# Designing a minibinder against a Halomonas phage tail assembly protein

The surface this binder covers is mostly helical, with flanking loops, and mixes hydrophobic and polar side chains. It belongs to a phage tail assembly protein from Halomonas, possibly just one domain of it.

Target sequence: MTAKTEANAVEQVTQAATQPATAPGVPTKNVELDTPIKRGKTDITEINVRKPLSGALRGVALVDLLNMDTRSLQKVLPRITEPALTEADCRELDPADLLQLGTAVSNFLLGKRAEG

The starting binder has 64 residues and meets the target with two helices and their connecting loop.

Starting sequence: MSKRDLMRAIIELMQIIAKKFKGKKLEEFFEKYQRLVQKVLEGGPEEEPERELARIEEEMEREL

Predicted complex (target, then binder):
């Protein structure tokens, strides 16, 4: 029995933040923010969103994510963003940026259906 | 078009809207998005949500 990809994602998050853009084999989507998030002396201007796996979706209904429910996004985004957003960061996001992040999540959830 | 393809088209339209609009106009489009998503998820005839998607897209293009 193998724990797929969740252990991989956790290990990569615990490494130094200076890694190359994305590790091979982890689907991600880059989202440029219209309103940068202030983080001390630096601004976050773009977010990489990873494909959410079952652990990242814990406690959140998929239909709510497809509907861009604000509370549901605020729970999931901290689990799958690089740099990692806090729930407070998510509450302070410009609505357009929140929806950009939400559409990235929703696209991952739709995926491509395998036949048969 | 399949329901999955329709949902993807709706989500992609919302992505464009979120890049182009802010404030009250964004809120108005988002409300239409949410109603449309609910109609697709309820599983009725796909012709109605397909027409609504086209109407929202035309409205977006007029507002750009």
């Amino acid at each position: 029995m193998t724990a797929k990809t969740e252990a991989n994602a956790v290990e990569q998050v615990t490494q130094a933040a200076t890694q190359p853009a994305t590790a091979p084999g982890v689907p991600t989507k880059n989202v440029e923010l219209d309103t940068p998030i202030k983080r001390g002396k630096t601004d976050i201007t773009e977010i990489n969103v990873r494909k959410p796996l079952s652990g990242a979706l814990r406690g959140v209904a998929l239909v709510d994510l497809l509907n861009m429910d604000t509370r549901s996004l605020q729970k999931v985004l901290p689990r799958i963003t690089e740099p990692a957003l806090t729930e407070a960061d998510c509450r302070e996001l410009d609505p357009a940026d929140l929806l950009q992040l939400g559409t990235a999540v929703s696209n991952f959830l739709l995926g491509k259906r395998a036949e048969g | 078009m399949s329901k999955r393809d329709l949902m993807r088209a709706i989500i992609e339209l919302m992505q464009i809207i979120a890049k182009k609009f802010k404030g009250k106009k964004l809120e108005e489009f988002f409300e239409k998005y949410q109603r449309l998503v609910q109609k697709v998820l309820e599983g009725g005839p796909e012709e109605e949500p397909e027409r609504e998607l086209a109407r929202i897209e035309e409205e977006m293009e007029r507002e750009l």

All structures, and all verdicts on binding, are computed rather than measured. Each mutant is compared with the parent sequence, the best design so far. Substitutions always refer to the binder.

## 1. M7G + L26A

Q: What follows from shortening a side chain in each helix?

A: Binding is predicted to weaken sharply. In the parent, M7 rests on target L110 and L26 on target P95, A96 and L99. The mutant cannot be placed reliably, plausibly because it strips hydrophobic cover from both spots.

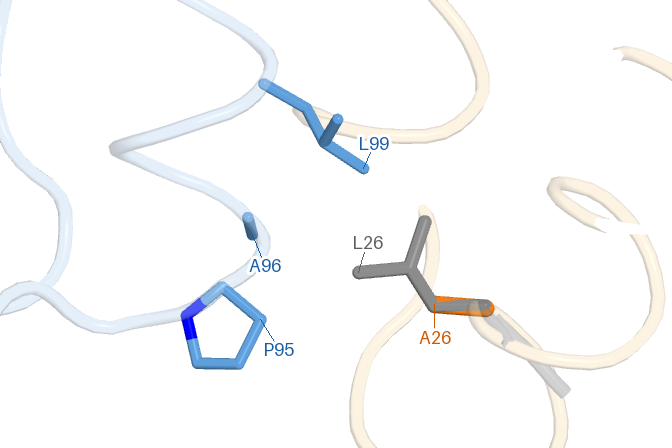
L26A, laid onto the parent's pose near target P95, A96 and L99, with the old side chain gray, the new one orange and target residues blue. Each close-up shows one of several predicted models, with close polar atoms joined by dashes; the description keeps to bonds found in a majority of the models.

## 2. R8Y + Y33F

Q: How do these aromatic replacements fare?

A: They are predicted to weaken binding greatly. R8 in helix 1 hydrogen-bonds to the target's G111 backbone, and Y33 in helix 2 to its L66 backbone. No dependable pose emerges. Phenylalanine lacks the hydroxyl for that bond, but either substitution could be responsible.

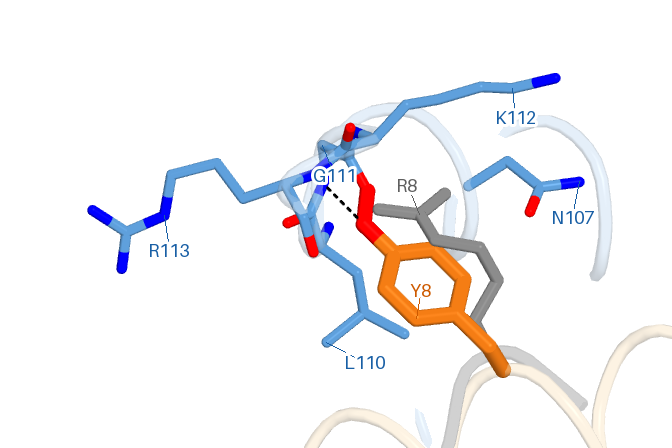
R8Y beside target L110, G111 and R113.

## 3. R4D + K22Y

Q: What if two positive charges go?

A: Much weaker binding is predicted, with no trustworthy pose. R4 in helix 1 only grazes target L110, G111 and K112, while loop residue K22 forms a salt bridge with target D34. Tyrosine cannot keep that bridge, and aspartate may be repelled by target K112.

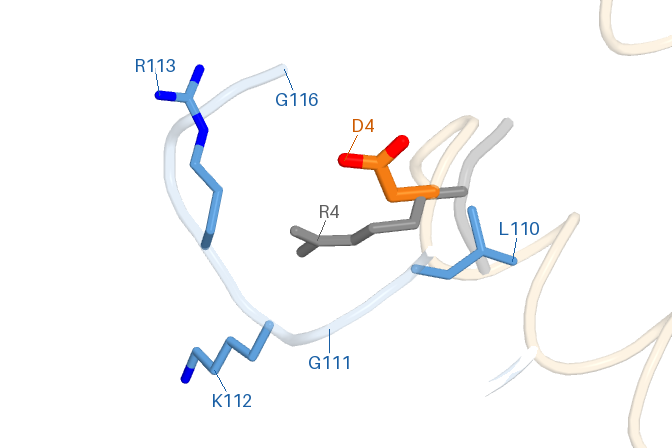
R4D near target L110, K112 and R113.

## 4. M7D + I11V

Q: What do these helix 1 substitutions do?

A: The pair is predicted to weaken binding severely. M7 and I11 both contact target L110, and I11 also meets target T103 and S106. The mutant's placement is uncertain, though a charge against leucine is a likely liability.

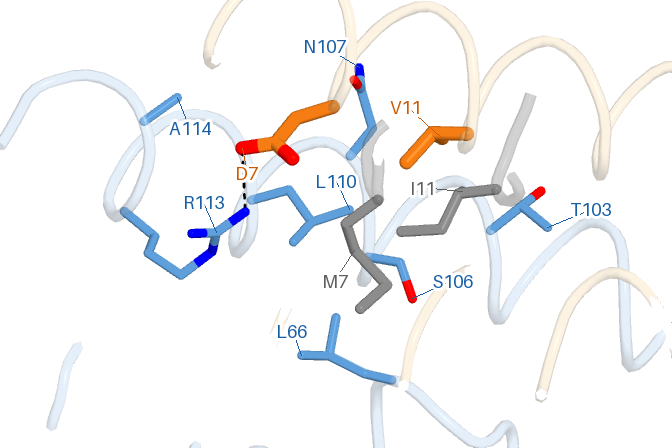
I11V and M7D near target T103, S106 and L110.

## 5. I11V + K22R

Q: What happens when I11V accompanies arginine in the loop?

A: This mutant is predicted to strengthen binding. V11 keeps isoleucine's contacts with target T103, S106 and L110. R22 retains the salt bridge to target D34 and, being longer, also reaches target A96. Neither earns sole credit, but the tolerance of valine points to M7D as the problem in mutant 4. This becomes the parent sequence.

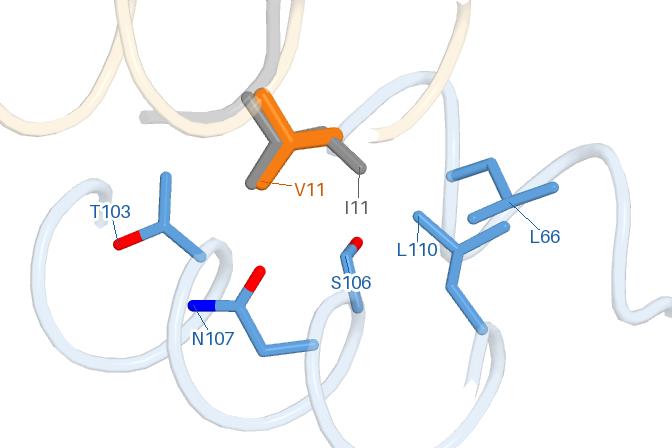
I11V beside target T103, S106 and L110.

## 6. R8H + R22Y

Q: Can rings stand in for these arginines?

A: The exchange is predicted to weaken binding. H8 keeps the hydrogen bond to target G111, but the bonds that the parent's R8 and R4 make to the target's L110 backbone disappear. Y22 trades the salt bridge with target D34 for a hydrogen bond, probably a poorer match for a charged partner.

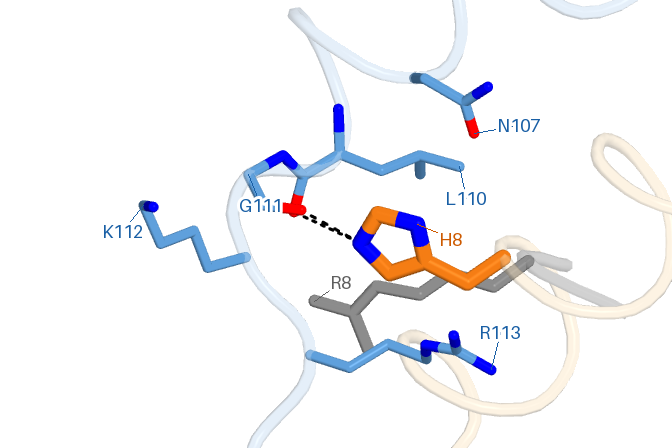
R8H beside target L110, G111 and R113.

## 7. V11H + L41E

Q: How does a polar substitution in each helix fare?

A: A steep loss of binding is predicted. V11 sits against target T103, S106 and L110, and L41 against target V63. The mutant finds no convincing pose; a bulky polar ring and a carboxylate presumably suit these nonpolar contacts poorly.

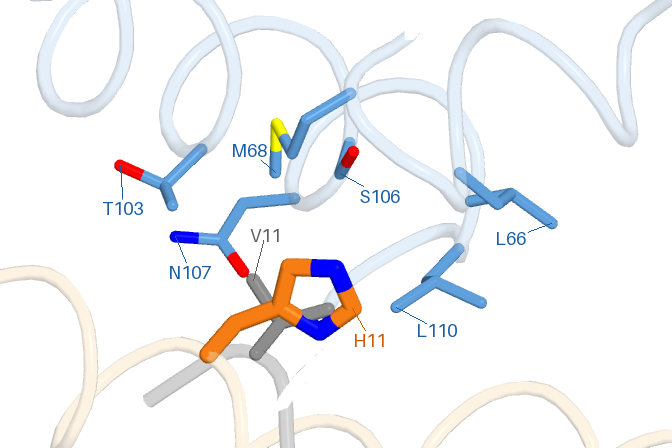
V11H near target T103, S106 and L110.

## 8. R8Q + R22Y

Q: What if glutamine at position 8 accompanies R22Y?

A: Binding is predicted to weaken markedly, and the pose becomes unreliable. Only position 8 differs from mutant 6, so glutamine fares worse than histidine in this background. Perhaps it covers target L110 and R113 less well than a ring or arginine.

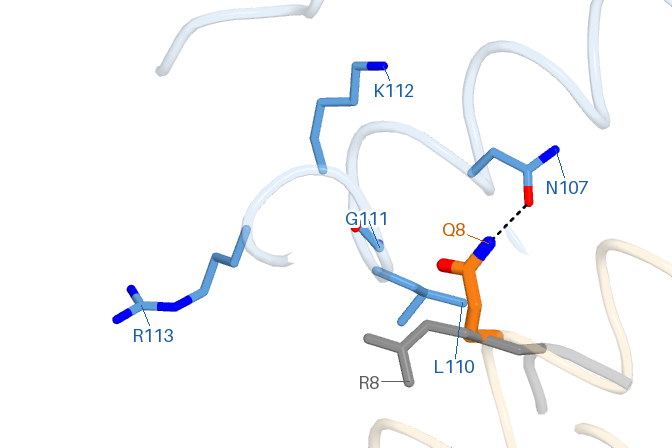
R8Q near target L110, G111 and R113.

## 9. A18M + K19A

Q: What comes of enlarging one helix 1 residue and shrinking its neighbor?

A: The mutant is predicted to weaken binding greatly. Both original residues lie against target Q100. Methionine may crowd it while alanine withdraws contact, but without a credible pose this remains conjecture.

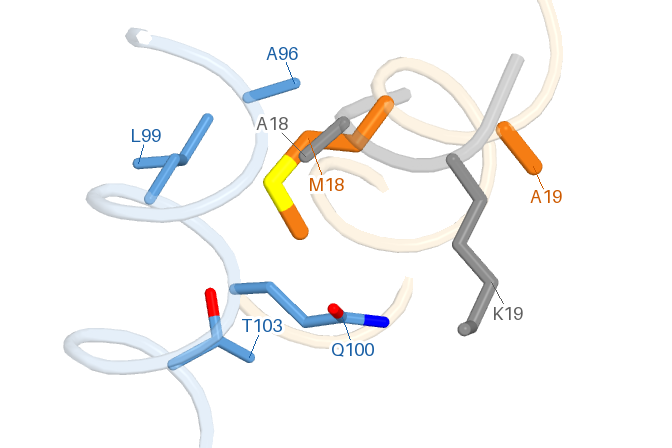
A18M and K19A near target A96, L99 and Q100.

## 10. R8W + V37T

Q: What do tryptophan in helix 1 and threonine in helix 2 bring?

A: Predicted binding is essentially unchanged. W8 loses arginine's backbone hydrogen bonds but lies against target N107, L110 and R113. T37 only brushes target L66 and N67, which valine contacted, while binder M14 gains target M68 and binder L41 gains target L66. Gains may offset losses; the parent stays.

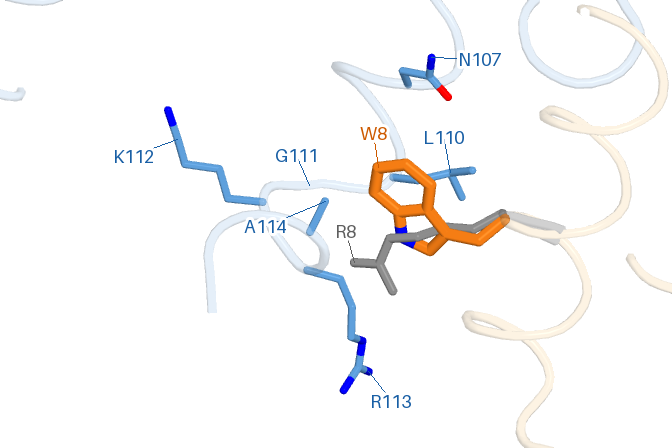
R8W beside target N107, L110 and R113.

## 11. R8D + A18Y

Q: How does helix 1 take an acid and an aromatic?

A: Far weaker binding is predicted, and no pose is secure. Aspartate cannot donate R8's hydrogen bonds to the backbone of target L110 and G111. Tyrosine may also be too large beside target Q100.

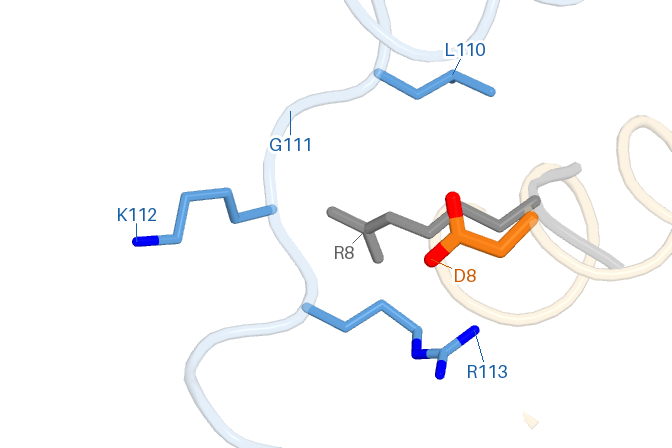
R8D, laid onto the parent's pose near target L110, G111 and R113.

## 12. M14A + L41Y

Q: What if helix 1 loses bulk and helix 2 gains it?

A: This is predicted to weaken binding. A14 hardly reaches target T103, which methionine covered, while Y41 keeps target V63 and adds L66. Helix 1 seems to shift: binder I17 and A18 gain target L99, but V11 loses target T103, and Q15 and K19 lose interactions with target Q100.

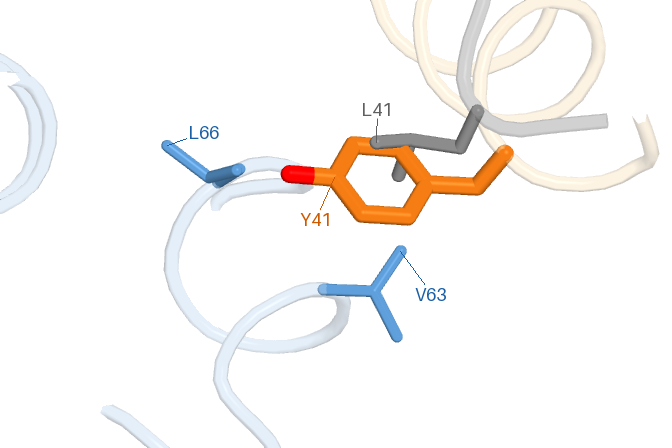
L41Y beside target V63 and L66.

## 13. R4A + Q34L

Q: What happens when these polar residues turn nonpolar?

A: A large drop in binding is predicted. A4 gives up arginine's hydrogen bond to target L110 and makes no lasting contact. L34 touches target N67 but cannot bond to its backbone as glutamine did. Both losses may matter.

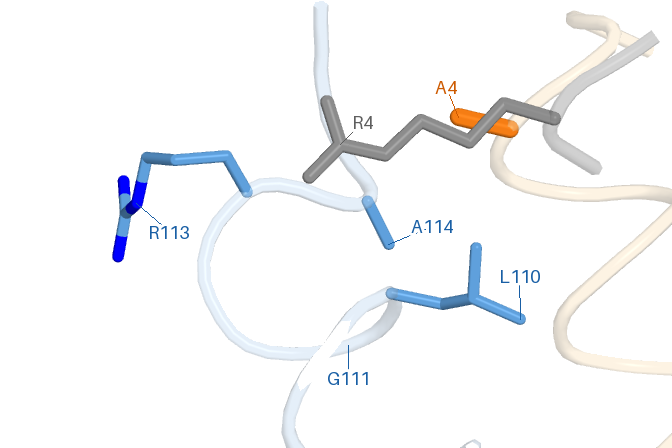
R4A near target L110, G111 and R113.

## 14. Q34N + L41Y

Q: How does helix 2 respond to a shorter amide and a ring?

A: The combination is predicted to weaken binding. N34 seems too short to keep the hydrogen bond to the target's N67 backbone. Y41 meets target V63 as leucine did, and binder A18's new contact with target L99 apparently fails to compensate.

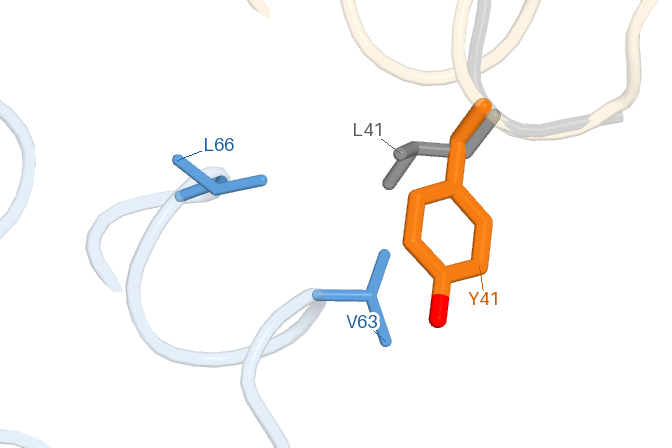
L41Y near target V63 and L66.

## 15. F21N + L41Y

Q: What if L41Y accompanies a loop substitution?

A: Weaker binding is predicted. Neither F21 nor N21 consistently touches the target, and Y41 still meets target V63, so contacts do not explain the result. L41Y is common to mutants 12, 14 and 15, but never tested alone.

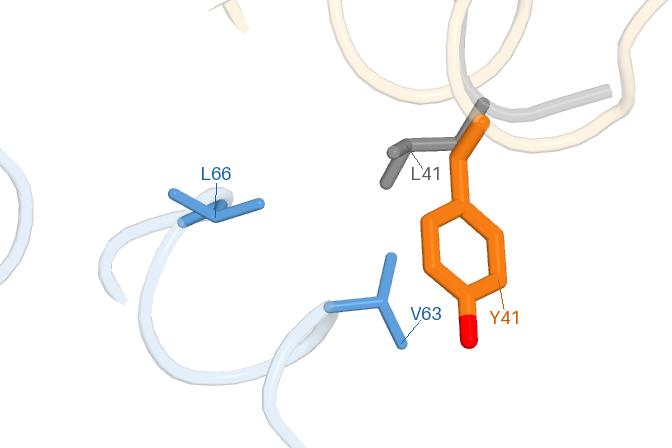
L41Y with target V63 and L66.

## 16. F30L + Q34M

Q: How do two aliphatic replacements in helix 2 fare?

A: They are predicted to weaken binding substantially. F30 spans target M68 and L99, whereas the smaller leucine reaches only L99. M34 loses the hydrogen bond to target N67, as L34 and N34 did, suggesting that glutamine's length and polarity both matter.

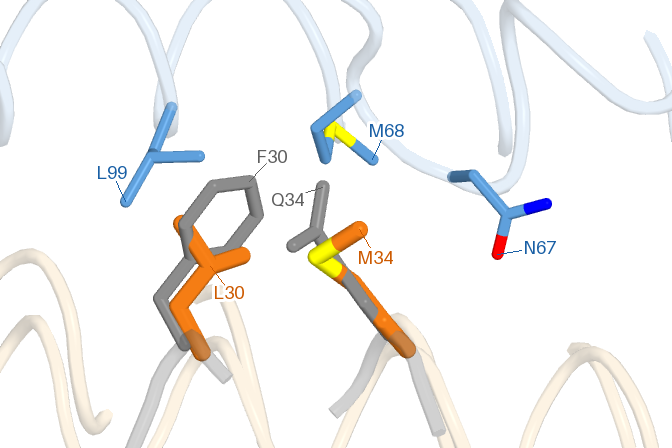
F30L and Q34M near target N67, M68 and L99.

## 17. E12D + A18Y

Q: What does A18Y do alongside a shorter acid in helix 1?

A: Predicted binding weakens sharply. D12 loses E12's salt bridge to target R113. Y18 spreads over target A96, L99, Q100 and T103, yet binder V11 and Q15 lose target T103, and Q15's backbone hydrogen bond with target Q100 breaks. The ring may wedge the helix away.

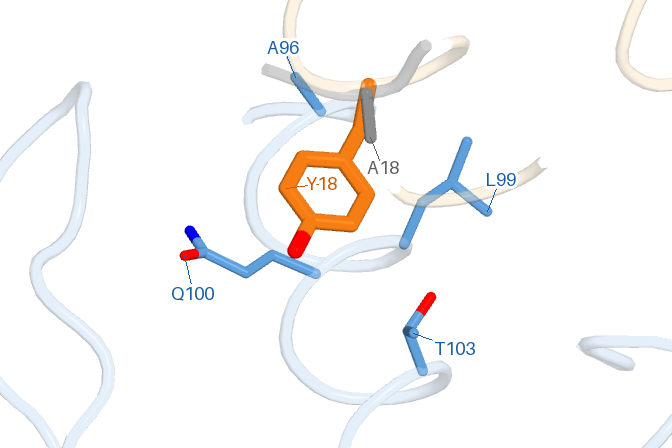
A18Y beside target A96, L99, Q100 and T103.

## 18. V37S + Q38R

Q: What do these adjacent helix 2 substitutions do?

A: Together they are predicted to strengthen binding. S37 replaces valine's contacts with target L66 and N67 with a hydrogen bond to N67, which T37 did not make. R38, like glutamine, only skims N67. Binder M14 gains target M68 and L41 gains target L66, as in mutant 10. The new bond is thus a plausible cause, though R38 may contribute. Both substitutions are kept.

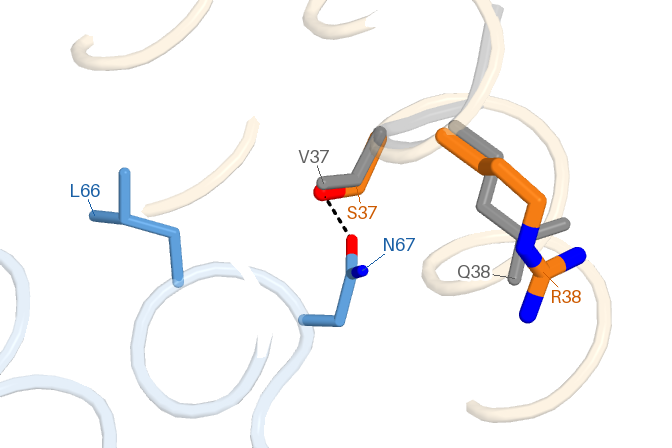
V37S and Q38R beside target L66 and N67.

## What this target wants from a binder

The best design is mutant 18, which carries I11V + K22R + V37S + Q38R and is predicted, with a confidently modelled interface, to bind more strongly than the start.

Final sequence: MSKRDLMRAIVELMQIIAKKFRGKKLEEFFEKYQRLSRKVLEGGPEEEPERELARIEEEMEREL

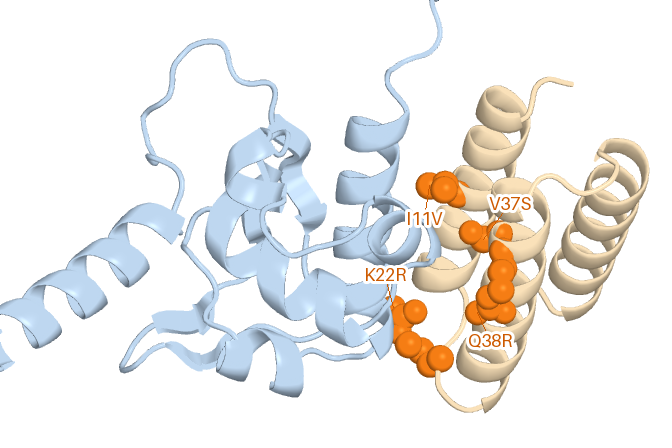
The final complex, with the target pale blue, the binder pale orange and side chains that differ from the start as orange spheres.

The predictions favor hydrophobic side chains along the binder's contact face: M7 on target L110, V11 and M14 around target M68 and T103, L26 and F30 on target L99, and L41 on target V63 and L66. Position 18 seems best kept small, leaving Q15 and K19 close to target Q100.

Around these, they favor polar groups with the right reach. Binder R4 and R8 bond to the target backbone at L110 and, for R8, G111, although W8 is tolerated alongside T37. Binder R22 pairs with target D34, while Y33, Q34 and S37 hydrogen-bond to the target's L66–N67 stretch.

Since substitutions came in pairs, individual blame is tentative. Still, the predictions argue against acids at binder positions 4, 7, 8 and 41, bulk at 11 and 18, tyrosine at 22 and 41, trimming the hydrophobic residues at 7, 14, 26 and 30, and giving up Q34's hydrogen bond.